# Fitting a nanobody to a phage XkdN-like protein

The surface this nanobody covers on its target, a phage XkdN-like protein from Clostridiaceae, is mostly helical, with a few loop residues. It mixes acidic and basic side chains with a small hydrophobic patch.

Target sequence: MSKGKKLTLDDFRKKALQREKAKKLFTFIDVDGFGEIRFERPTDNEILRYMNECARAVKVDEKGNVTEQDLSITFEASKELVYVCCPFLQDRELREELDIKDPLDVVSKIFGINGTIEIASQIVEEFEGGKLTEQVVEDVKN

Starting nanobody: EVQLVESGGGVVQPGGSLRLSCVASRIDYILLTTAWYRQTPGNQRDWLATITSSGLTLYADSVKGRFTVSRDNAKNTVYLQMNSLRPEDTALYYCRDKAYNYWGQGTLVTVSS

Predicted complex (target, then binder):
């Protein structure tokens, strides 16, 4: 087990640049009835806001047990994340054909409550939970 | 329970400006995604603008460029700045919390010479 090597500034710069180039900028999520839909990487603010809102949706008692989950909060946070990550949902002609006024409502019109929440969860998993793991898996396949 | 409270309505001449405010009736309720609507007699409520918790703003074409939605998180307040007002902007204006569908009672805006 190799331990204790310290990075030089030059080594850190090389690794930082490599990590930036390896960032997954978009992904495809298989959505029932649609096939694979393209989703773009959210900004740090967008994903942190989503995570914070979802954390507020859960209430715990003094012992730490979950006593409540407010799906209204989760659903609204999920609509925003899905909307900003999916250019197809931002298309004006689509919104007009569906007779949707508030563009955020296009998300739930198309995917429903549960679908919207599930897609938002998958966006987080694809962009926050798996970038290095995906690269390691690809390397092992070779 | 929680109600939203609009303020800032009034009578103004065409070409004038007004700023509407939206707050929650309870100080412990933090506004989330908030939208503005207006309604004229005999018609459905028309969506005007939405501001999300992250600050994303969305506008109906009828008000884009004239109306600006904003928020001040320190004051827990959402605003609608209305510029270049026209007689057809005369309506009862509502804010709405999108998470729980809380509405206000509305504030009247009258644009008349």
């Amino acid at each position: 087990m190799s331990k204790g090597k310290k990075l030089t500034l030059d080594d850190f710069r090389k690794k930082a640049l490599q990590r930036e180039k390896a960032k997954k900028l978009f992904t495809f999520i298989d959505v029932d009835g649609f096939g694979e839909i393209r989703f773009e990487r959210p900004t740090d603010n967008e994903i942190l806001r989503y995570m914070n809102e979802c954390a507020r949706a859960v209430k715990v008692d003094e012992k730490g047990n979950v006593t409540e989950q407010d799906l209204s909060i989760t659903f609204e946070a999920s609509k925003e994340l899905v909307y900003v990550c999916c250019p197809f949902l931002q298309d004006r002609e689509l919104r007009e054909e569906l007779d949707i006024k508030d563009p955020l409502d296009v998300v739930s019109k198309i995917f429903g409550i549960n679908g919207t929440i599930e897609i938002a969860s998958q966006i987080v998993e694809e962009f926050e939970g798996g970038k290095l793991t995906e690269q390691v898996v690809e390397d092992v396949k070779n | 329970e929680v109600q939203l409270v609009e303020s800032g309505g009034g009578v103004v001449q065409p070409g004038g400006s007004l700023r509407l405010s939206c707050v929650a009736s309870r100080i412990d309720y933090i506004l989330l995604t908030t939208a503005w609507y207006r309604q004229t007699p005999g018609n459905q409520r028309d969506w005007l603008a939405t501001i999300t918790s992250s600050g994303l703003t969305l506008y109906a074409d009828s008000v884009k460029g004239r109306f600006t939605v904003s928020r001040d998180n320190a004051k827990n307040t959402v605003y609608l700045q209305m510029n270049s007002l026209r007689p057809e902007d005369t309506a009862l204006y509502y804010c709405r919390d999108k998470a729980y569908n809380y509405w206000g009672q509305g504030t009247l805006v009258t644009v008349s010479s």

Residues are numbered sequentially along each chain, without an antibody scheme. At the start, the binder's CDR2 meets the target around Glu80, Tyr83 and Asp102, its CDR3 reaches residues including Asp70, Glu76 and Asp105, and its framework adds contacts near Arg92 and Lys101.

All structures and binding changes here are computed, not measured. Each step mutates the binder and is compared with the working design, the best one so far.

## 1. What does L56I+Y100L do?

The modelled interface deteriorates sharply. In CDR2, Ile56 rests on target Val84, which leucine only grazes. In CDR3, Leu100 meets target Ile73 but gives up tyrosine's hydrogen bond to Asp70 and its packing on Asp70 and Ser72. Those losses may outweigh the gains, which include binder Leu32 reaching target Glu53 and Arg56.

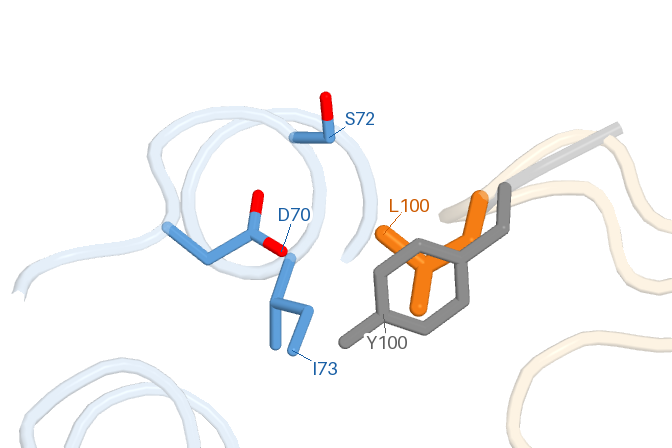
Y100L near Asp70, Ser72 and Ile73, with the old side chain gray, the new one orange and target residues blue. These views use one predicted model apiece and draw its polar contacts as dashes; the discussion ignores those that don't recur across predictions.

## 2. How does S53F+Y100T fare?

This pair is predicted to diminish binding greatly. Binder Ser53, which just brushes target Glu53, becomes a bulky ring, while Thr100 is probably too short to reach target Asp70 as tyrosine does. The nanobody cannot be placed reliably, so its new contacts are unknown.

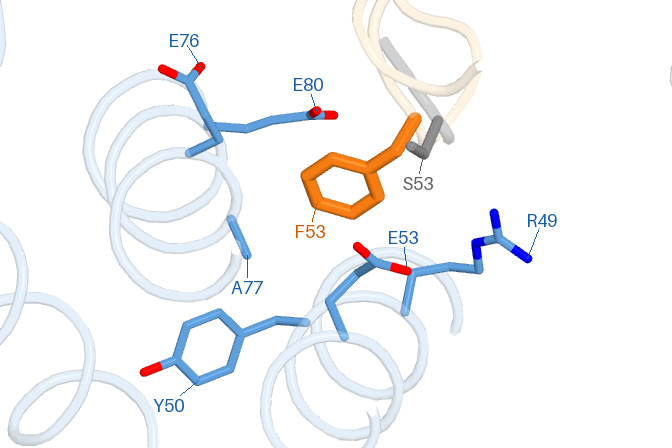
S53F among target residues including Arg49, Glu53 and Glu80.

## 3. What follows from L58D+Y100F?

The modelled interface deteriorates severely, leaving no dependable pose. Binder Leu58 lies on the target's hydrophobic patch of Tyr83, Pro103 and Leu104, where burying an aspartate would likely be costly. Phe100, meanwhile, lacks the hydroxyl that tyrosine can offer target Asp70.

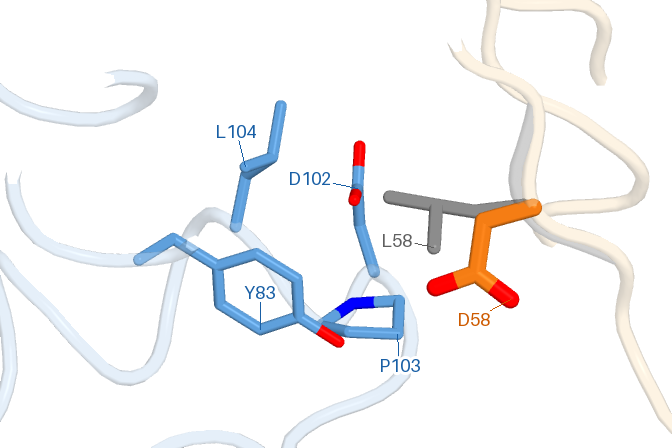
L58D, laid onto the earlier pose, beside target Tyr83, Pro103 and Leu104.

## 4. What about S54A+L56M?

These mutations are predicted to diminish binding. In CDR2, Ala54 still touches target Arg49 but loses serine's hydrogen bond to Glu80. Met56 sits more closely against target Tyr83 and Val84 than leucine does. The extra packing brings no net benefit, and the contacts do not settle which mutation is responsible.

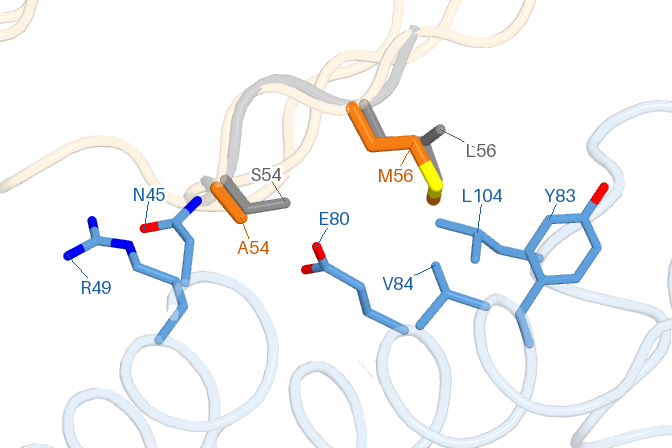
S54A+L56M with target Arg49, Glu80, Tyr83 and Val84.

## 5. What happens with S53N+K98Y?

A large drop in binding is predicted. Asn53 gains a hydrogen bond to target Glu53, but Tyr98 replaces lysine's salt bridges to target Asp102 and Asp105 with a hydrogen bond and packing on Asp102 alone. Removing that charge is a plausible cost, even though binder Arg96 now pairs with Asp105.

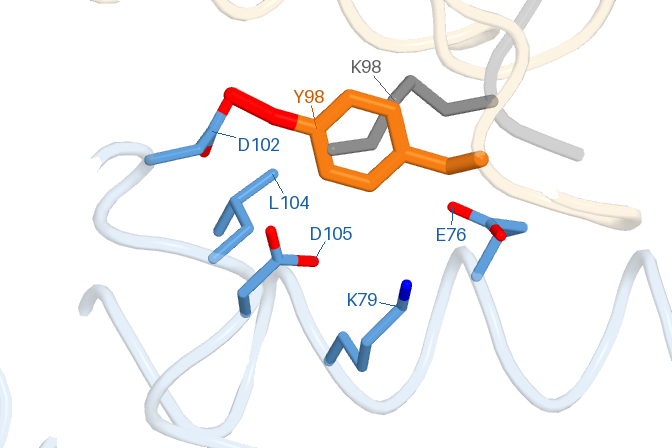
K98Y beside target Asp102, Leu104 and Asp105.

## 6. How does the design respond to T50S+L56E?

Its modelled interface deteriorates greatly, and its placement becomes uncertain. Binder Thr50 hydrogen-bonds to target Asp102; serine keeps the hydroxyl but drops a methyl group. Glu56 puts a negative charge where leucine skims target Glu80, Tyr83 and Val84, probably an unwelcoming setting for an acid.

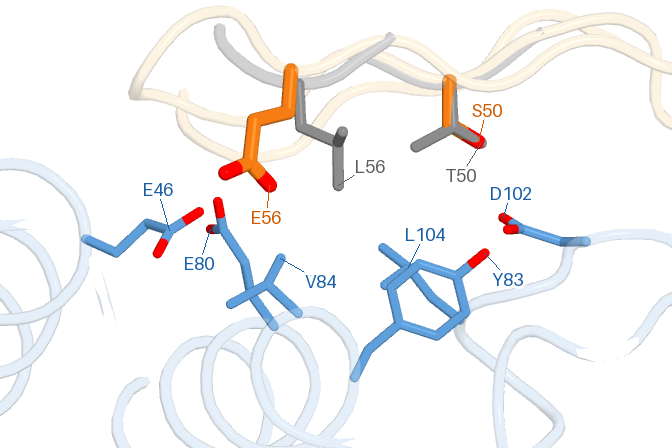
T50S+L56E, overlaid on the earlier pose, near target Glu80, Val84 and Asp102.

## 7. What is the effect of T50V+A99R?

The pair is predicted to diminish binding steeply. Valine has threonine's shape but no hydroxyl to offer target Asp102. Arg99 could in principle pair with target Glu76, yet may be too large for the space alanine occupies against it. Without a trustworthy pose, both ideas remain inferences.

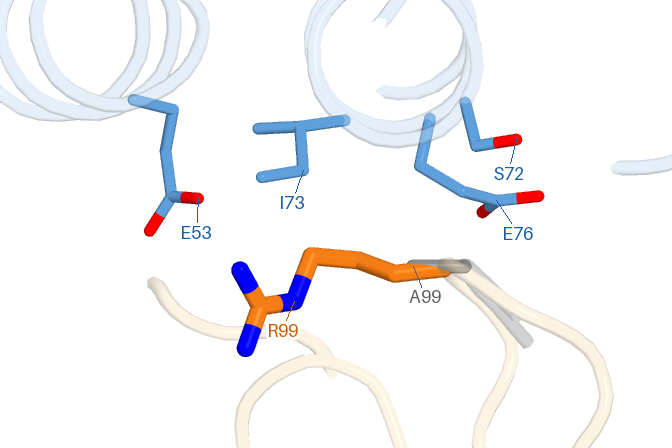
A99R, placed on the earlier pose, near target Ser72, Ile73 and Glu76.

## 8. Where does T50I+L58V lead?

It leads to a far poorer modelled interface, with no settled arrangement. Ile50 cannot make threonine's side-chain hydrogen bond to target Asp102. Val58 stays hydrophobic but is shorter than leucine, so it may fail to span target Tyr83, Pro103 and Leu104.

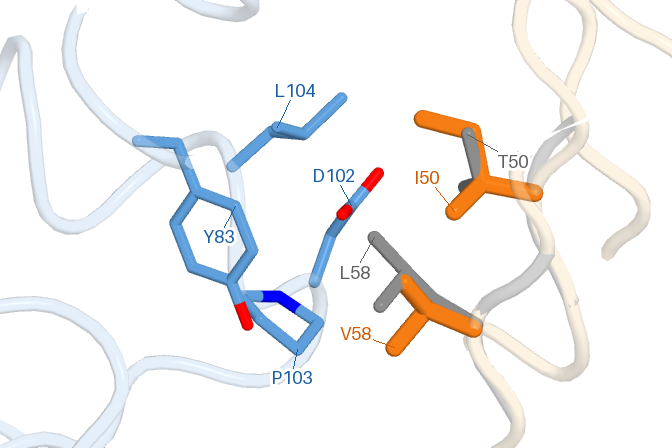
T50I+L58V, superimposed on the earlier pose, with target Tyr83, Asp102, Pro103 and Leu104.

## 9. What does S53E+A99H change?

Predicted binding diminishes sharply. Unlike the small serine, the binder's new glutamate forms a salt bridge with target Arg56, but it also presses against the target's own Glu53. His99 keeps alanine's contact with target Glu76 and adds Ile73. Repulsion between the acids, or the bulk of histidine, may outweigh these additions.

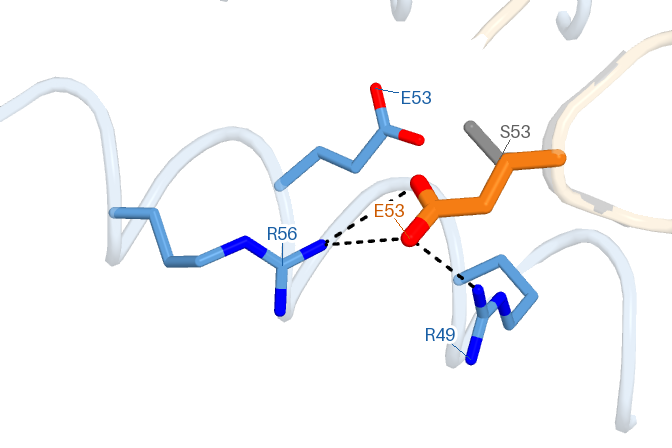
S53E beside target Arg49, Glu53 and Arg56.

## 10. How does S53R+S54G fare?

The modelled interface improves, and this becomes the working design. Arg53 forms a salt bridge with target Glu53, which serine hardly reaches, despite lying near the positive target Arg56. Gly54 gives up serine's packing on target Arg49 and hydrogen bond to Glu80, so that bond appears dispensable here.

Elsewhere, binder Thr33 gains a hydrogen bond to target Glu76, and binder Leu56 settles onto Val84. Glycine's flexibility may help CDR2 accommodate the new charge pair, but the step does not separate the two effects.

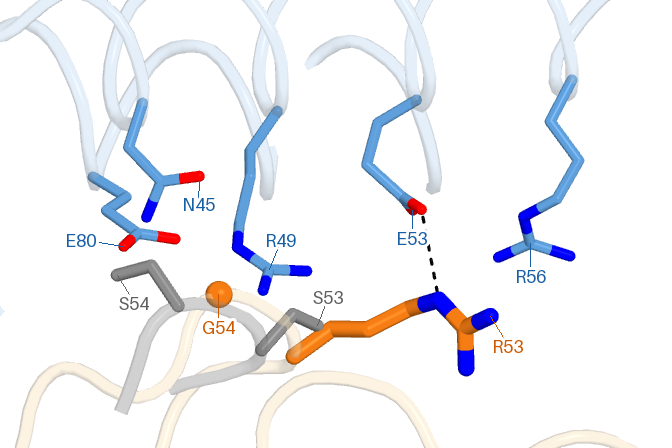
S53R+S54G with target Arg49, Glu53, Arg56 and Glu80.

## 11. What comes of T52H+R53Y?

Against the new working design, the modelled interface deteriorates heavily. Tyr53 removes the charge that pairs with target Glu53, and His52 puts a ring where a compact threonine hydrogen-bonds to target Glu80. Both contacts may be disrupted, though no reliable pose is available to show it.

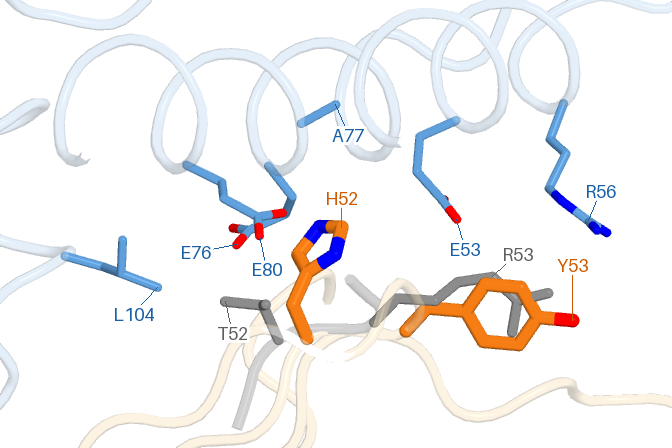
T52H+R53Y near target Glu53, Arg56, Glu76 and Glu80.

## 12. What does L56I+L58Y do?

It is predicted to diminish binding greatly, and the binder's position is unresolved. In the working design, Leu56 lies against target Glu80, Tyr83 and Val84, and Leu58 against Tyr83, Pro103 and Leu104. Isoleucine's different branching or tyrosine's polar hydroxyl could disturb this largely nonpolar fit.

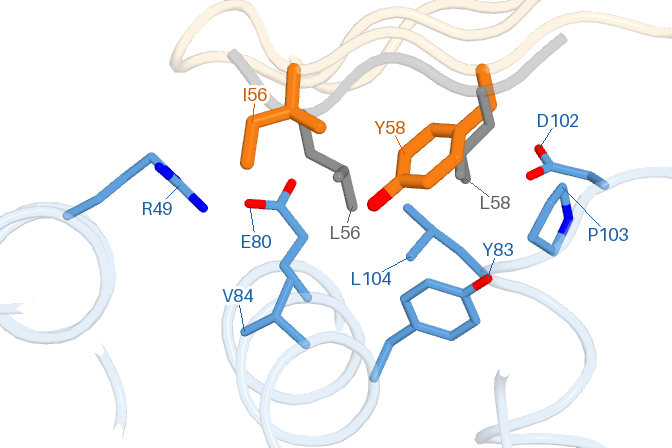
L56I+L58Y beside target Tyr83, Val84, Pro103 and Leu104.

## 13. What happens with R53S+G54P?

The modelled interface deteriorates markedly. Ser53 hydrogen-bonds to target Glu53 in place of arginine's salt bridge. Pro54 touches target Arg49 and Glu80 more fully than glycine, but binder Thr33 loses its bond to Glu76, and binder Tyr100 leaves Ser72. Since the starting design also has Ser53, proline's rigid backbone may matter alongside the lost charge.

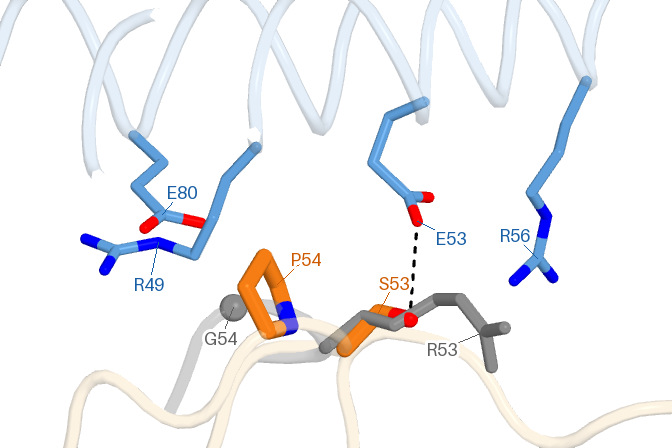
R53S+G54P with target Arg49, Glu53, Arg56 and Glu80.

## 14. What about T33V+K98P?

Predicted binding falls steeply, and no credible pose emerges. In CDR1, Val33 lacks threonine's hydroxyl for target Glu76. In CDR3, Pro98 cannot form lysine's salt bridges to target Asp102 and Asp105, and may also distort the loop. Both mutations take a polar partner away from acidic surface.

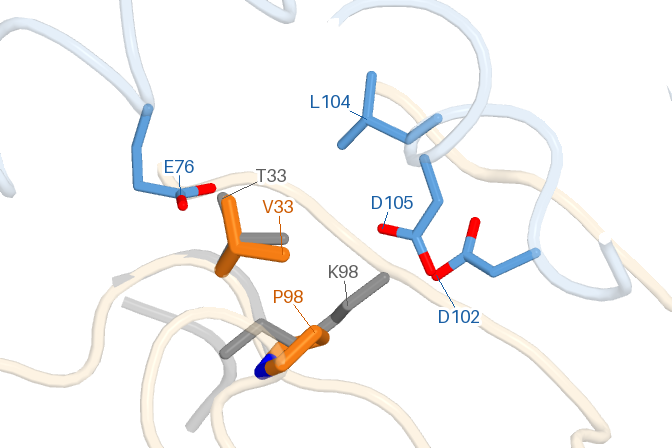
T33V+K98P, laid onto the earlier pose, near target Glu76, Asp102 and Asp105.

## 15. How does the design respond to T50L+L58Y?

The modelled interface deteriorates severely, with the new contacts undetermined. Leu50 offers a hydrocarbon where threonine hydrogen-bonds to target Asp102, and Tyr58 brings a hydroxyl to leucine's hydrophobic patch. Every replacement of Thr50 so far fares badly, although each comes with a second mutation.

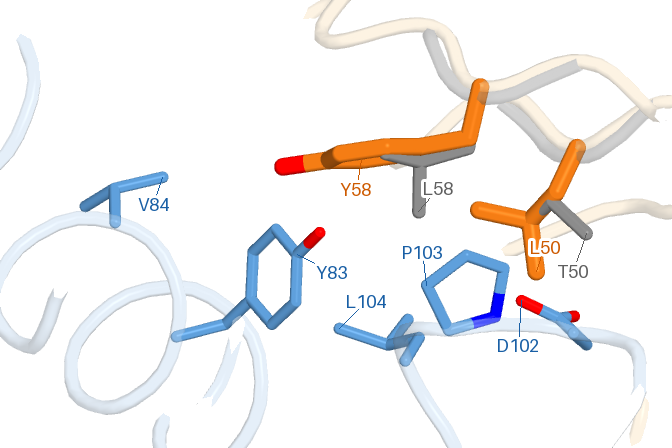
T50L+L58Y, overlaid on the earlier pose, with target Tyr83, Asp102 and Leu104.

## 16. What follows from L56Q+Y100L?

These mutations are predicted to diminish binding by a wide margin. Gln56 introduces a polar amide where leucine lies on target Tyr83 and Val84, while Leu100 has no hydroxyl for target Asp70. Either mismatch could matter, but the pose is too uncertain to tell.

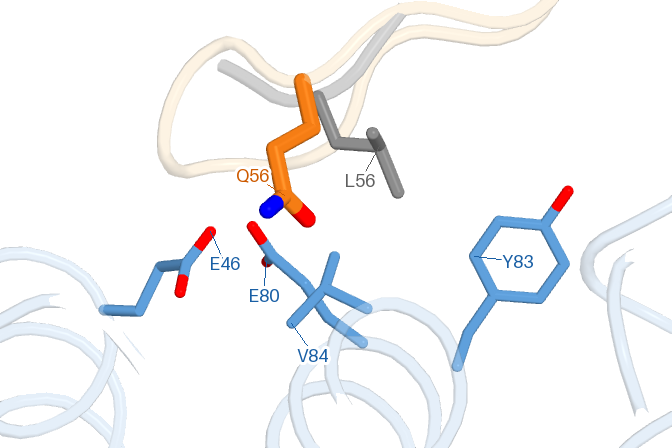
L56Q beside target Glu80, Tyr83 and Val84.

## 17. What is the effect of L58F+A99G?

The pair is predicted to boost binding, and both mutations join the working design. Phe58 covers the same target residues as leucine, Tyr83, Pro103 and Leu104, with a broader nonpolar face. Gly99 largely gives up alanine's contact with target Glu76.

Binder Leu32 now reaches target Ser72 and Glu76, and binder Thr50 nestles against Asp102. In exchange, binder Trp47 loses its hydrogen bond to Asp102 and binder Leu56 its packing on Tyr83. The ring may fill the patch better and glycine may make room for CDR1, but neither can be credited alone.

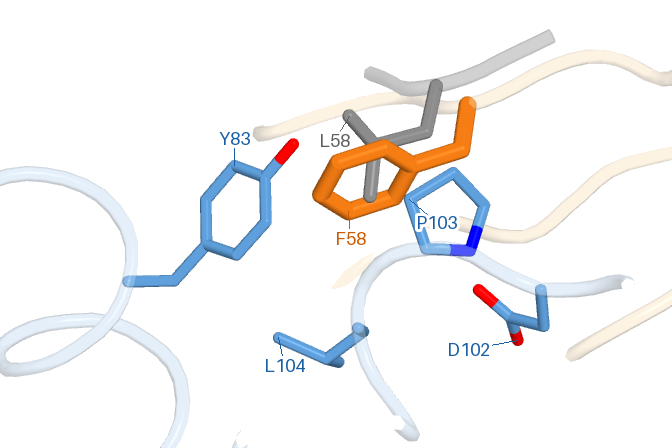
L58F with target Tyr83, Asp102, Pro103 and Leu104.

## 18. What does T33H+K98N change?

The modelled interface deteriorates sharply, so the working design stands. His33 bonds to the backbone of target Glu76 and extends beyond threonine's reach to Glu80 and Leu104, while binder Leu32 loses Ser72, Ile73 and Glu76. Asn98 only grazes the target, forfeiting lysine's salt bridges to Asp102 and Asp105. The lost charge and Leu32 packing probably outweigh histidine's gains.

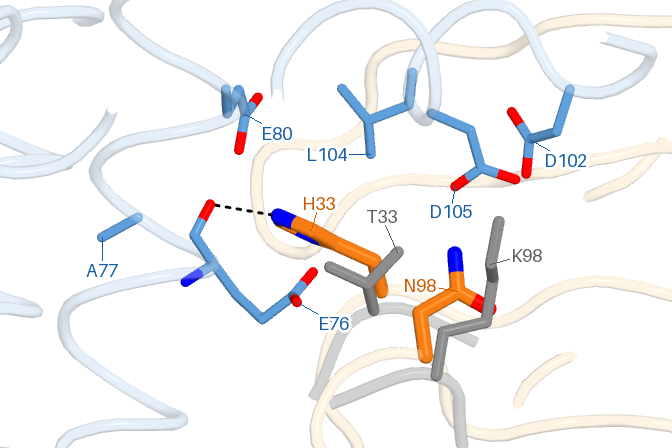
T33H+K98N near target Glu76, Glu80, Asp102 and Asp105.

## Which design emerges, and what does this target want?

The best design carries S53R+S54G+L58F+A99G, from steps 10 and 17. Its interface is confidently modelled, and its predicted binding is far better than that of the start.

Final sequence: EVQLVESGGGVVQPGGSLRLSCVASRIDYILLTTAWYRQTPGNQRDWLATITRGGLTFYADSVKGRFTVSRDNAKNTVYLQMNSLRPEDTALYYCRDKGYNYWGQGTLVTVSS

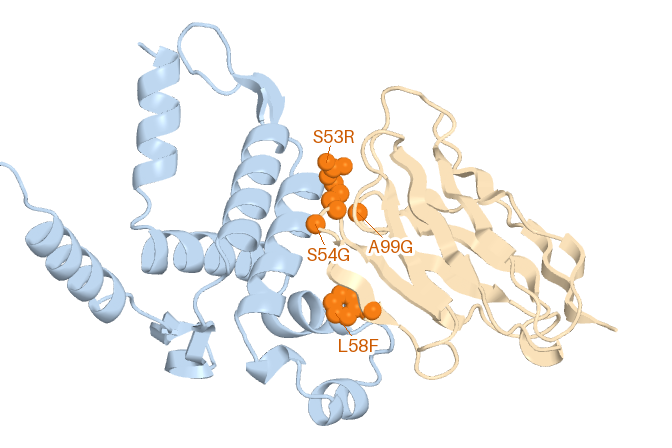
The whole final complex, with the target pale blue, the binder pale orange and side chains that differ from the start as orange spheres.

The predictions favor a binder that gives the target's acids positive or hydroxyl-bearing partners. Binder Arg53 pairs with target Glu53, and Lys98 with Asp102 and Asp105. Binder Thr33, Thr50, Thr52 and Tyr100 hydrogen-bond to target Glu76, Asp102, Glu80 and Asp70, respectively.

They also favor nonpolar packing, with binder Phe58 on target Tyr83, Pro103 and Leu104, Leu56 on Val84, and Leu32 around Ile73. In the framework, Trp47 covers target Lys101 to Pro103, and Asp61 pairs with target Arg92. Glycine appears to suit binder positions 54 and 99, perhaps by leaving room for other contacts.

Because all mutations come in pairs, the cautions are inferences. The predictions argue against polar or charged groups at binder positions 56 and 58, bulk at 99, proline at 54, an acid or aromatic ring at 53, and replacing Lys98, Tyr100 or the interface threonines.